Designing a Minibinder for an IPExxxVDY Family Protein

The target is an IPExxxVDY family protein from Cytophagales.

Target sequence: MKKSKLVIDYEYDFDLLGLTTAAKGYKLAWDMNQALHIQLVKQPDLVVGFKNNDERSFSFYAFETQINRLKLFKNRPAEGDTGKYFLIPEFPHFDFIILAAMKDQYAHPQLLELIKSISSVQFAAFIPMEGLKSKSNFIF

Starting binder sequence: SEEEEDAELAEGMKKQIVESKEKLAKFLKENPEPFSSKELKEEYERLAKEFKNSIKQYVTFPEEVKAQ

Predicted complex (target, then binder):
Amino acid sequence: MKKSKLVIDYEYDFDLLGLTTAAKGYKLAWDMNQALHIQLVKQPDLVVGFKNNDERSFSFYAFETQINRLKLFKNRPAEGDTGKYFLIPEFPHFDFIILAAMKDQYAHPQLLELIKSISSVQFAAFIPMEGLKSKSNFIF
Amino acid sequence: SEEEEDAELAEGMKKQIVESKEKLAKFLKENPEPFSSKELKEEYERLAKEFKNSIKQYVTFPEEVKAQ
């Protein structure tokens, strides 16, 4: 049963990237700030509900202007529960997730290339939104 | 080392605080009536936000690293 196509078109006006790194979140956020000329600032954790009324917290940084939105999330929960609960469970190997709704100068190919240029980033790729069940975690 | 990298990062954050403060101070010296036009008010607000965020960035940086 498909029933949420209109909601998807409106609420998901952003891209998701995944990356791997040995760096801690605060260091990666700083490196991104320098590379992209932005000011990611740490936010209160994002709480995500899972089965059996389990909740897990995910740390993230955010930068927003009237035309640009960028967020950096840790893919693993702050509570230390490993191997089960991820922000994007479909891609458990990513250490961090980037949400990007950027205008003009940071179109898809340019943003990914800038992220890949950061020395602490080992691997980075766009995450396809089509069929991604966890994408609703980013509507908050 | 991780300790050296964290110390350099903390120093970079401190430099951003000083730089953003100096930009705002220079703007106000050059524009003593910043609310006299929409363009000046918007630039003031942009610079003030930049300074505020540089402080927030440093304040949220791990406390054990800042003590280095």
């Amino acid at each position: 049963m498909k029933k949420s196509k209109l909601v998807i078109d409106y609420e998901y006006d952003f891209d998701l990237l995944g990356l791997t790194t040995a760096a801690k979140g605060y260091k990666l956020a700083w490196d991104m700030n320098q590379a992209l000329h932005i000011q990611l600032v740490k936010q209160p954790d994002l709480v995500v509900g899972f089965k059996n009324n389990d909740e897990r917290s995910f740390s993230f940084y955010a930068f927003e202007t009237q035309i640009n939105r960028l967020k950096l999330f840790k893919n693993r929960p702050a509570e230390g529960d490993t191997g089960k609960y991820f922000l994007i469970p479909e891609f458990p190997h990513f250490d961090f997730i980037i949400l990007a709704a950027m205008k003009d100068q940071y179109a898809h190919p340019q943003l990914l290339e800038l992220i890949k240029s950061i020395s602490s980033v080992q691997f980075a790729a766009f995450i396809p939104m089509e069929g991604l069940k966890s994408k609703s975690n980013f509507i908050f | 080392s991780e300790e050296e990298e964290d110390a350099e990062l903390a120093e970079g954050m401190k430099k951003q605080i000083v730089e953003s403060k100096e930009k705002l101070a220079k703007f106000l010296k050059e524009n003593p009536e910043p609310f006299s036009s929409k363009e000046l008010k918007e630039e003031y607000e942009r610079l003030a936000k930049e300074f505020k965020n540089s402080i927030k960035q440093y304040v949220t940086f791990p406390e054990e690293v800042k003590a280095q």

All structures and outcomes here come from computer prediction rather than measurement, and real binding may differ.

Do the swaps E50Q and Q57I, both in the binder's second helix, leave predicted binding increased, decreased or unchanged?

Result: Increased. The starting binder cannot be placed reliably on the target, but this candidate can. Its Q50 makes a backbone hydrogen bond to target Q39, and I57 rests against that same residue. Isoleucine plausibly supplies a useful nonpolar surface, though neither swap is tested alone. This candidate becomes the parent sequence, the best so far and the base for further swaps.

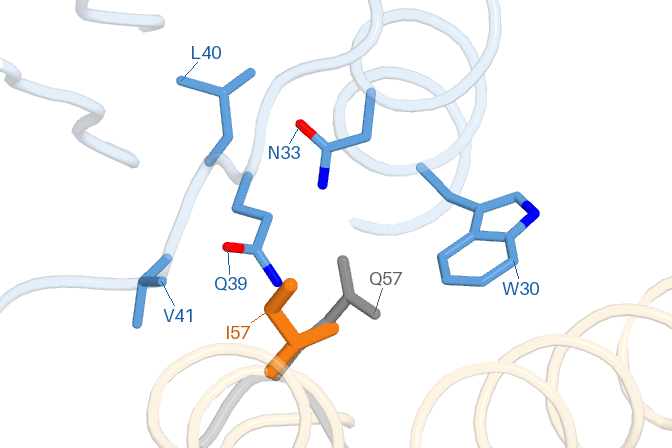
Q57I beside target W30, N33, Q39, L40 and V41, with the old side chain gray, the new one orange and target residues blue. Dashes in these pictures mark polar contacts in a single prediction; the text follows the consensus of the predictions, so the two can differ.

Would V65E, late in the second helix, be preferred over the parent sequence?

Result: No, the parent is predicted to bind far better. Binder V65 lies against target Y26, and with glutamate there the model finds no dependable arrangement. A charge is probably a poor substitute for a compact nonpolar group beside that ring.

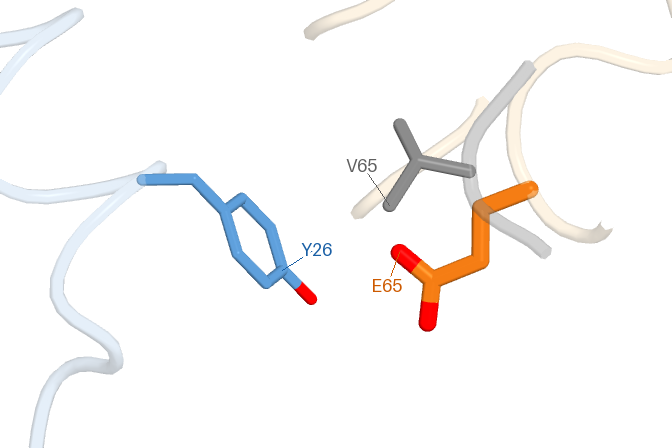
V65E laid onto the parent's pose, with target Y26.

Is N53E, in the second helix, a help, a hindrance or neither?

Result: A large hindrance to predicted binding. Binder N53 nestles against target Q39 and V41, whereas the glutamate candidate has no clear placement. The site may lack room for a longer side chain, so N53 stays.

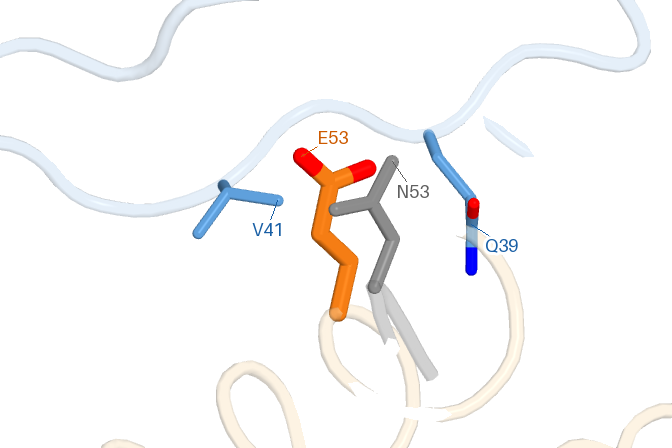
N53E with target Q39 and V41.

Does E5M, in the first helix, raise predicted binding, lower it or leave it alone?

Result: It lowers it sharply. Binder E5 only grazes target K27, yet methionine leaves the complex uncertain. So light a contact hardly explains the drop, although attraction between glutamate and lysine may contribute.

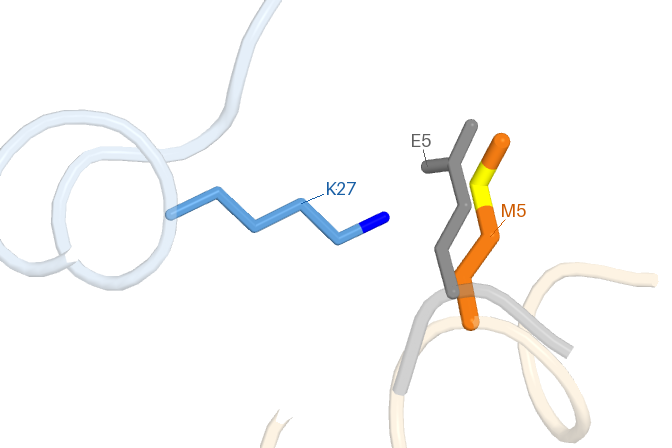
E5M laid onto the parent's pose, with target K27.

Would a candidate carrying E5F and N53Q engage the target better than the parent?

Result: No, its predicted binding is far worse, with no trustworthy placement. Phenylalanine removes the charge near target K27, and glutamine lengthens the side chain facing target Q39 and V41. Both echo earlier setbacks, but we cannot divide the blame.

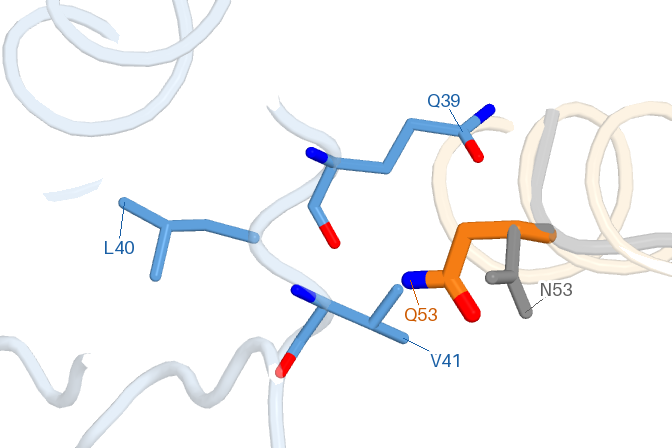
N53Q laid onto the parent's pose, with target Q39, L40 and V41.

What is your verdict on Q16M, in the first helix: help, hindrance or neither?

Result: A predicted hindrance. Binder Q16 leans on target W30, and with methionine the binder's position becomes doubtful. A nonpolar side chain might seem a natural partner for tryptophan, but glutamine's neutral, polar amide may suit this spot better.

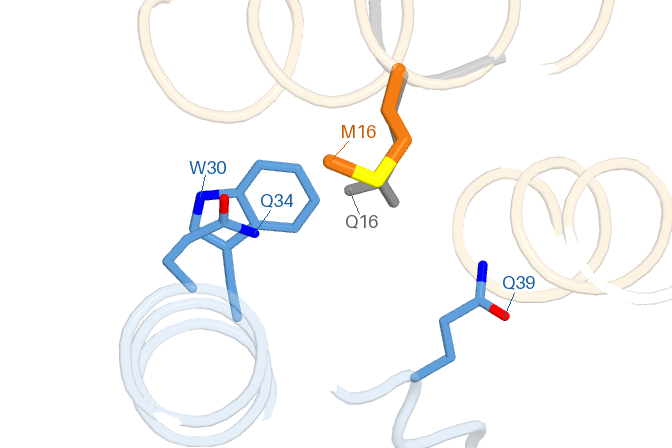
Q16M with target W30, Q34 and Q39.

With L9Q, also in the first helix, is predicted binding increased, decreased or unchanged?

Result: Greatly decreased. Binder L9 sits among target Y26, K27 and W30, and the glutamine candidate has no reliable fit. Leucine's shape and nonpolar surface probably match the two rings and the lysine's hydrocarbon stem.

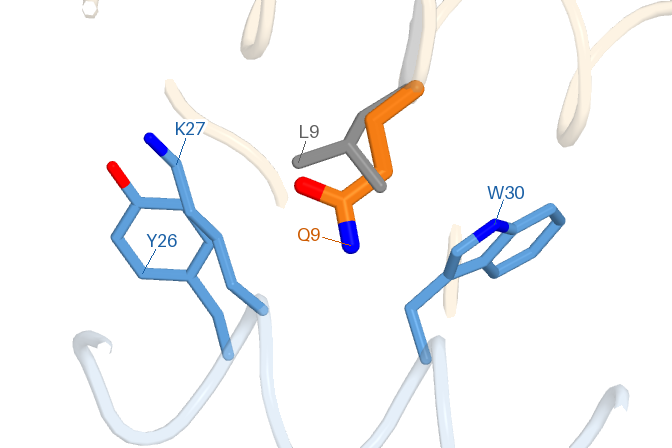
L9Q laid onto the parent's pose, with target Y26, K27 and W30.

Would S54N, in the second helix, be preferred over the parent?

Result: No, the parent is expected to bind far better. Binder S54 just brushes target Q39, yet asparagine leaves the placement unresolved. Crowding is possible, but the contacts offer little explanation.

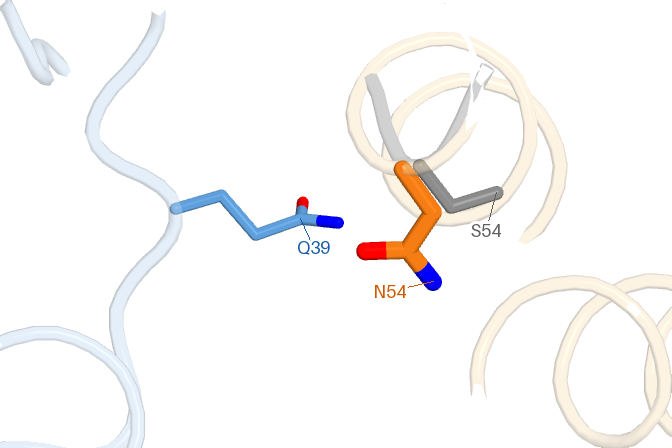
S54N laid onto the parent's pose, with target Q39.

Does E2W, at the start of the first helix, help, hinder or do neither?

Result: It helps predicted binding and is carried forward. Binder E2 gives up a salt bridge with target K24, and tryptophan makes no lasting contact in its place. Elsewhere, binder E5 settles against target K27, while binder T60 loosens from target K42. These shifts do not clearly explain the gain, but the salt bridge appears dispensable.

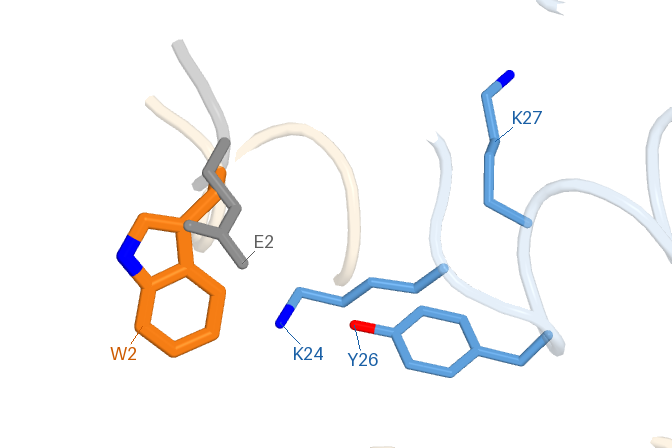
E2W with target K24, Y26 and K27.

Taken together, do S20T, A25E, E33Q and T60S increase predicted binding, decrease it or leave it unchanged?

Result: They increase it, and all four enter the parent sequence. Binder positions 20 and 25, in the first helix, and 33, in a loop, have no sustained target contact before or after. Position 60, in the second helix, skims target K42 either way.

The interface shifts nonetheless: binder I57 gains contact with target W30 and binder P62 with target Y26, while binder D6 and E64 lose their hold on that tyrosine. No single swap can take the credit.

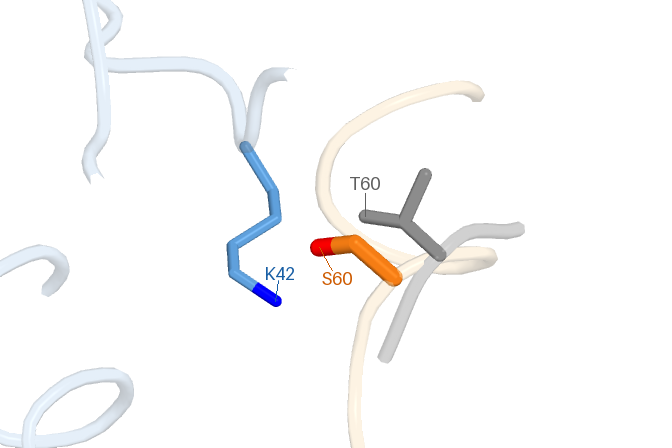
T60S with target K42.

Would the combination of L9F, Q16E, F61E and V65L be preferred over the parent?

Result: No, it is predicted to bind far worse and cannot be positioned with confidence. In the parent, binder L9 meets target Y26, K27 and W30, binder Q16 meets W30, and binder F61 and V65 meet Y26. Adding bulk at 9 and 65 and charge at 16 and 61 may spoil the fit around these rings, though no one swap is isolated.

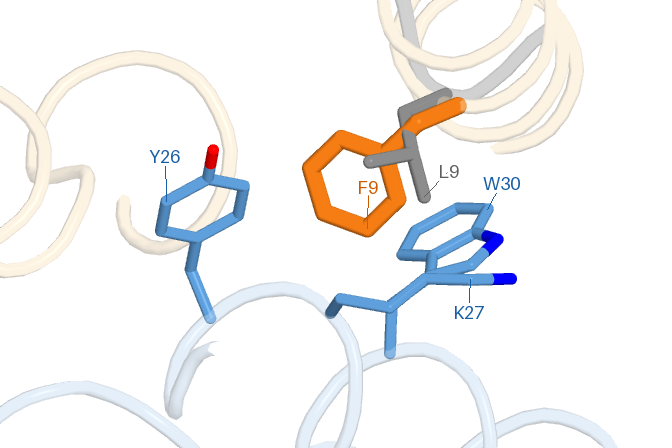
L9F laid onto the parent's pose, with target Y26, K27 and W30.

How would you judge K49R, in the second helix: help, hindrance or neither?

Result: Neither, really; predicted binding is about the same. Binder K49 hydrogen-bonds to the backbone of target E64, whereas arginine only brushes target Q39. That bond seems not to be essential, and the parent keeps its lysine.

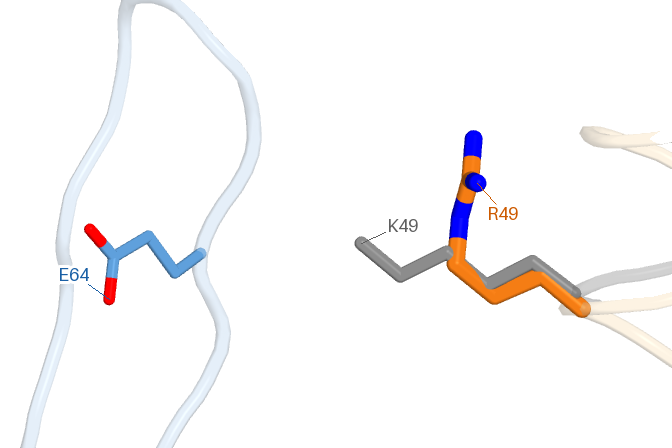
K49R with target E64.

Does S60A, in the second helix, move predicted binding up, down or not at all?

Result: Up, and alanine joins the parent sequence. Like serine, it makes only faint contact with target K42. However, binder D6 again rests on and hydrogen-bonds to target Y26, and binder Q16 gains a hydrogen bond to target Q39, while binder P62 leaves Y26. Alanine favors helices, so the benefit may come indirectly from a better-seated helix.

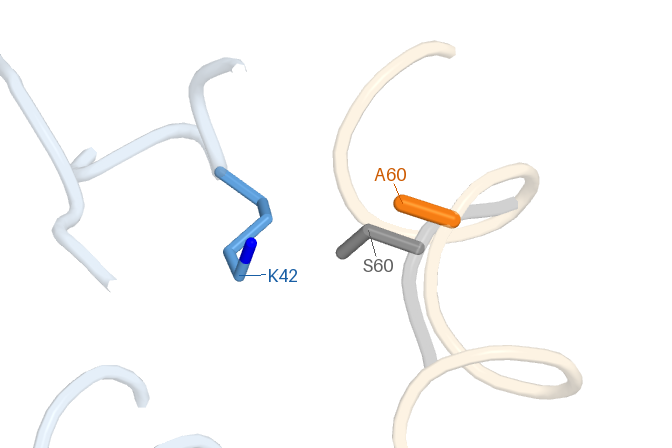
S60A with target K42.

Would W2Q, in the first helix, engage the target better than the parent?

Result: No, the parent is predicted to bind better. By now binder W2 lies against target K24, a contact glutamine does not sustain. Binder D6 also loses target Y26 and binder Q16 its bond to target Q39, although binder P62 returns to Y26. Since tryptophan outdoes both glutamate and glutamine, a nonpolar surface along the lysine's stem may be useful.

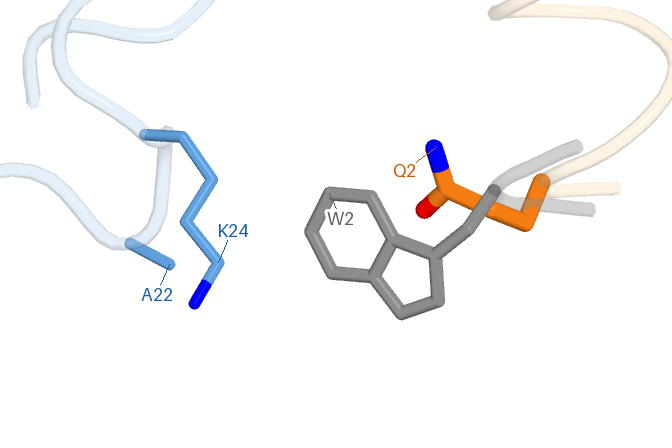
W2Q with target A22 and K24.

Is P62K, in the second helix, a help, a hindrance or neither?

Result: A predicted help, and it is kept. Neither residue holds a steady contact with the target in this comparison. Binder A60 now presses against target K42 and binder Q68 hydrogen-bonds to target K24, while binder E5 loses a salt bridge with target K27. Proline disrupts helical hydrogen bonding, so replacing it may let this end of the binder settle.

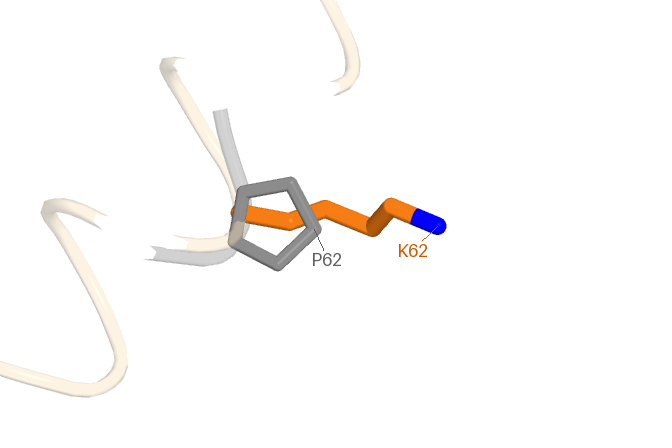
P62K, with no target residue close enough to be drawn.

With W2L in the first helix and A60R in the second, is predicted binding increased, decreased or unchanged?

Result: Essentially unchanged, so the parent stays. Binder L2 lies against target K24, as tryptophan does. Binder R60 keeps alanine's contact with target K42, adds a hydrogen bond to its backbone and reaches target V41. The extra contacts bring no net gain, though the two swaps could offset each other.

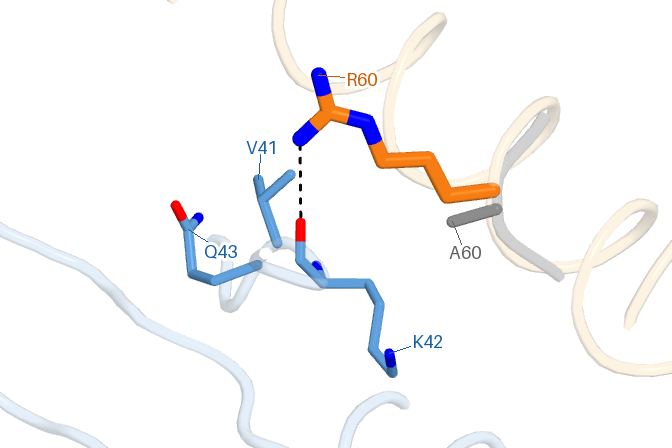
A60R with target V41, K42 and Q43.

The best design overall is the P62K candidate, which is placed confidently and predicted to bind far better than the start. It carries E2W, S20T, A25E, E33Q, E50Q, Q57I, T60A and P62K.

Final binder sequence: SWEEEDAELAEGMKKQIVETKEKLEKFLKENPQPFSSKELKEEYERLAKQFKNSIKIYVAFKEEVKAQ

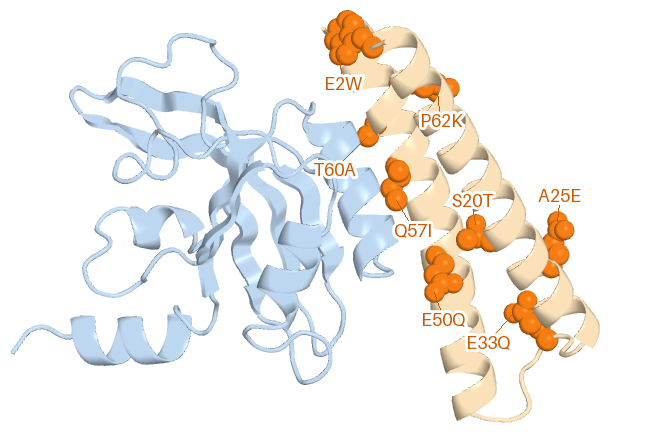
The final complex, with the target pale blue, the binder pale orange and side chains that differ from the start as orange spheres.

What does this target want from a binder? The predictions favor nonpolar cover for its helical residues Y26 and W30. Binder L9 touches both, F61 and V65 meet Y26, and M13 and I57 meet W30. Polar groups complete this patch: binder Q16 lies against W30, D6 and Q68 hydrogen-bond to Y26, and binder E64 touches Y26 and hydrogen-bonds to target Y61.

Along the target loop from Q39 to K42, the favored design has a short amide at binder position 53, isoleucine at 57, serine at 54 and alanine at 60, supported by Q50 and K56. Near target K24 and K27, the predictions favor a sizable nonpolar residue at binder position 2 and glutamate at 5.

On the binder, they argue against a polar residue at 9, a negative charge at 65, methionine at 5 or 16, larger side chains at 53 or 54, and proline at 62.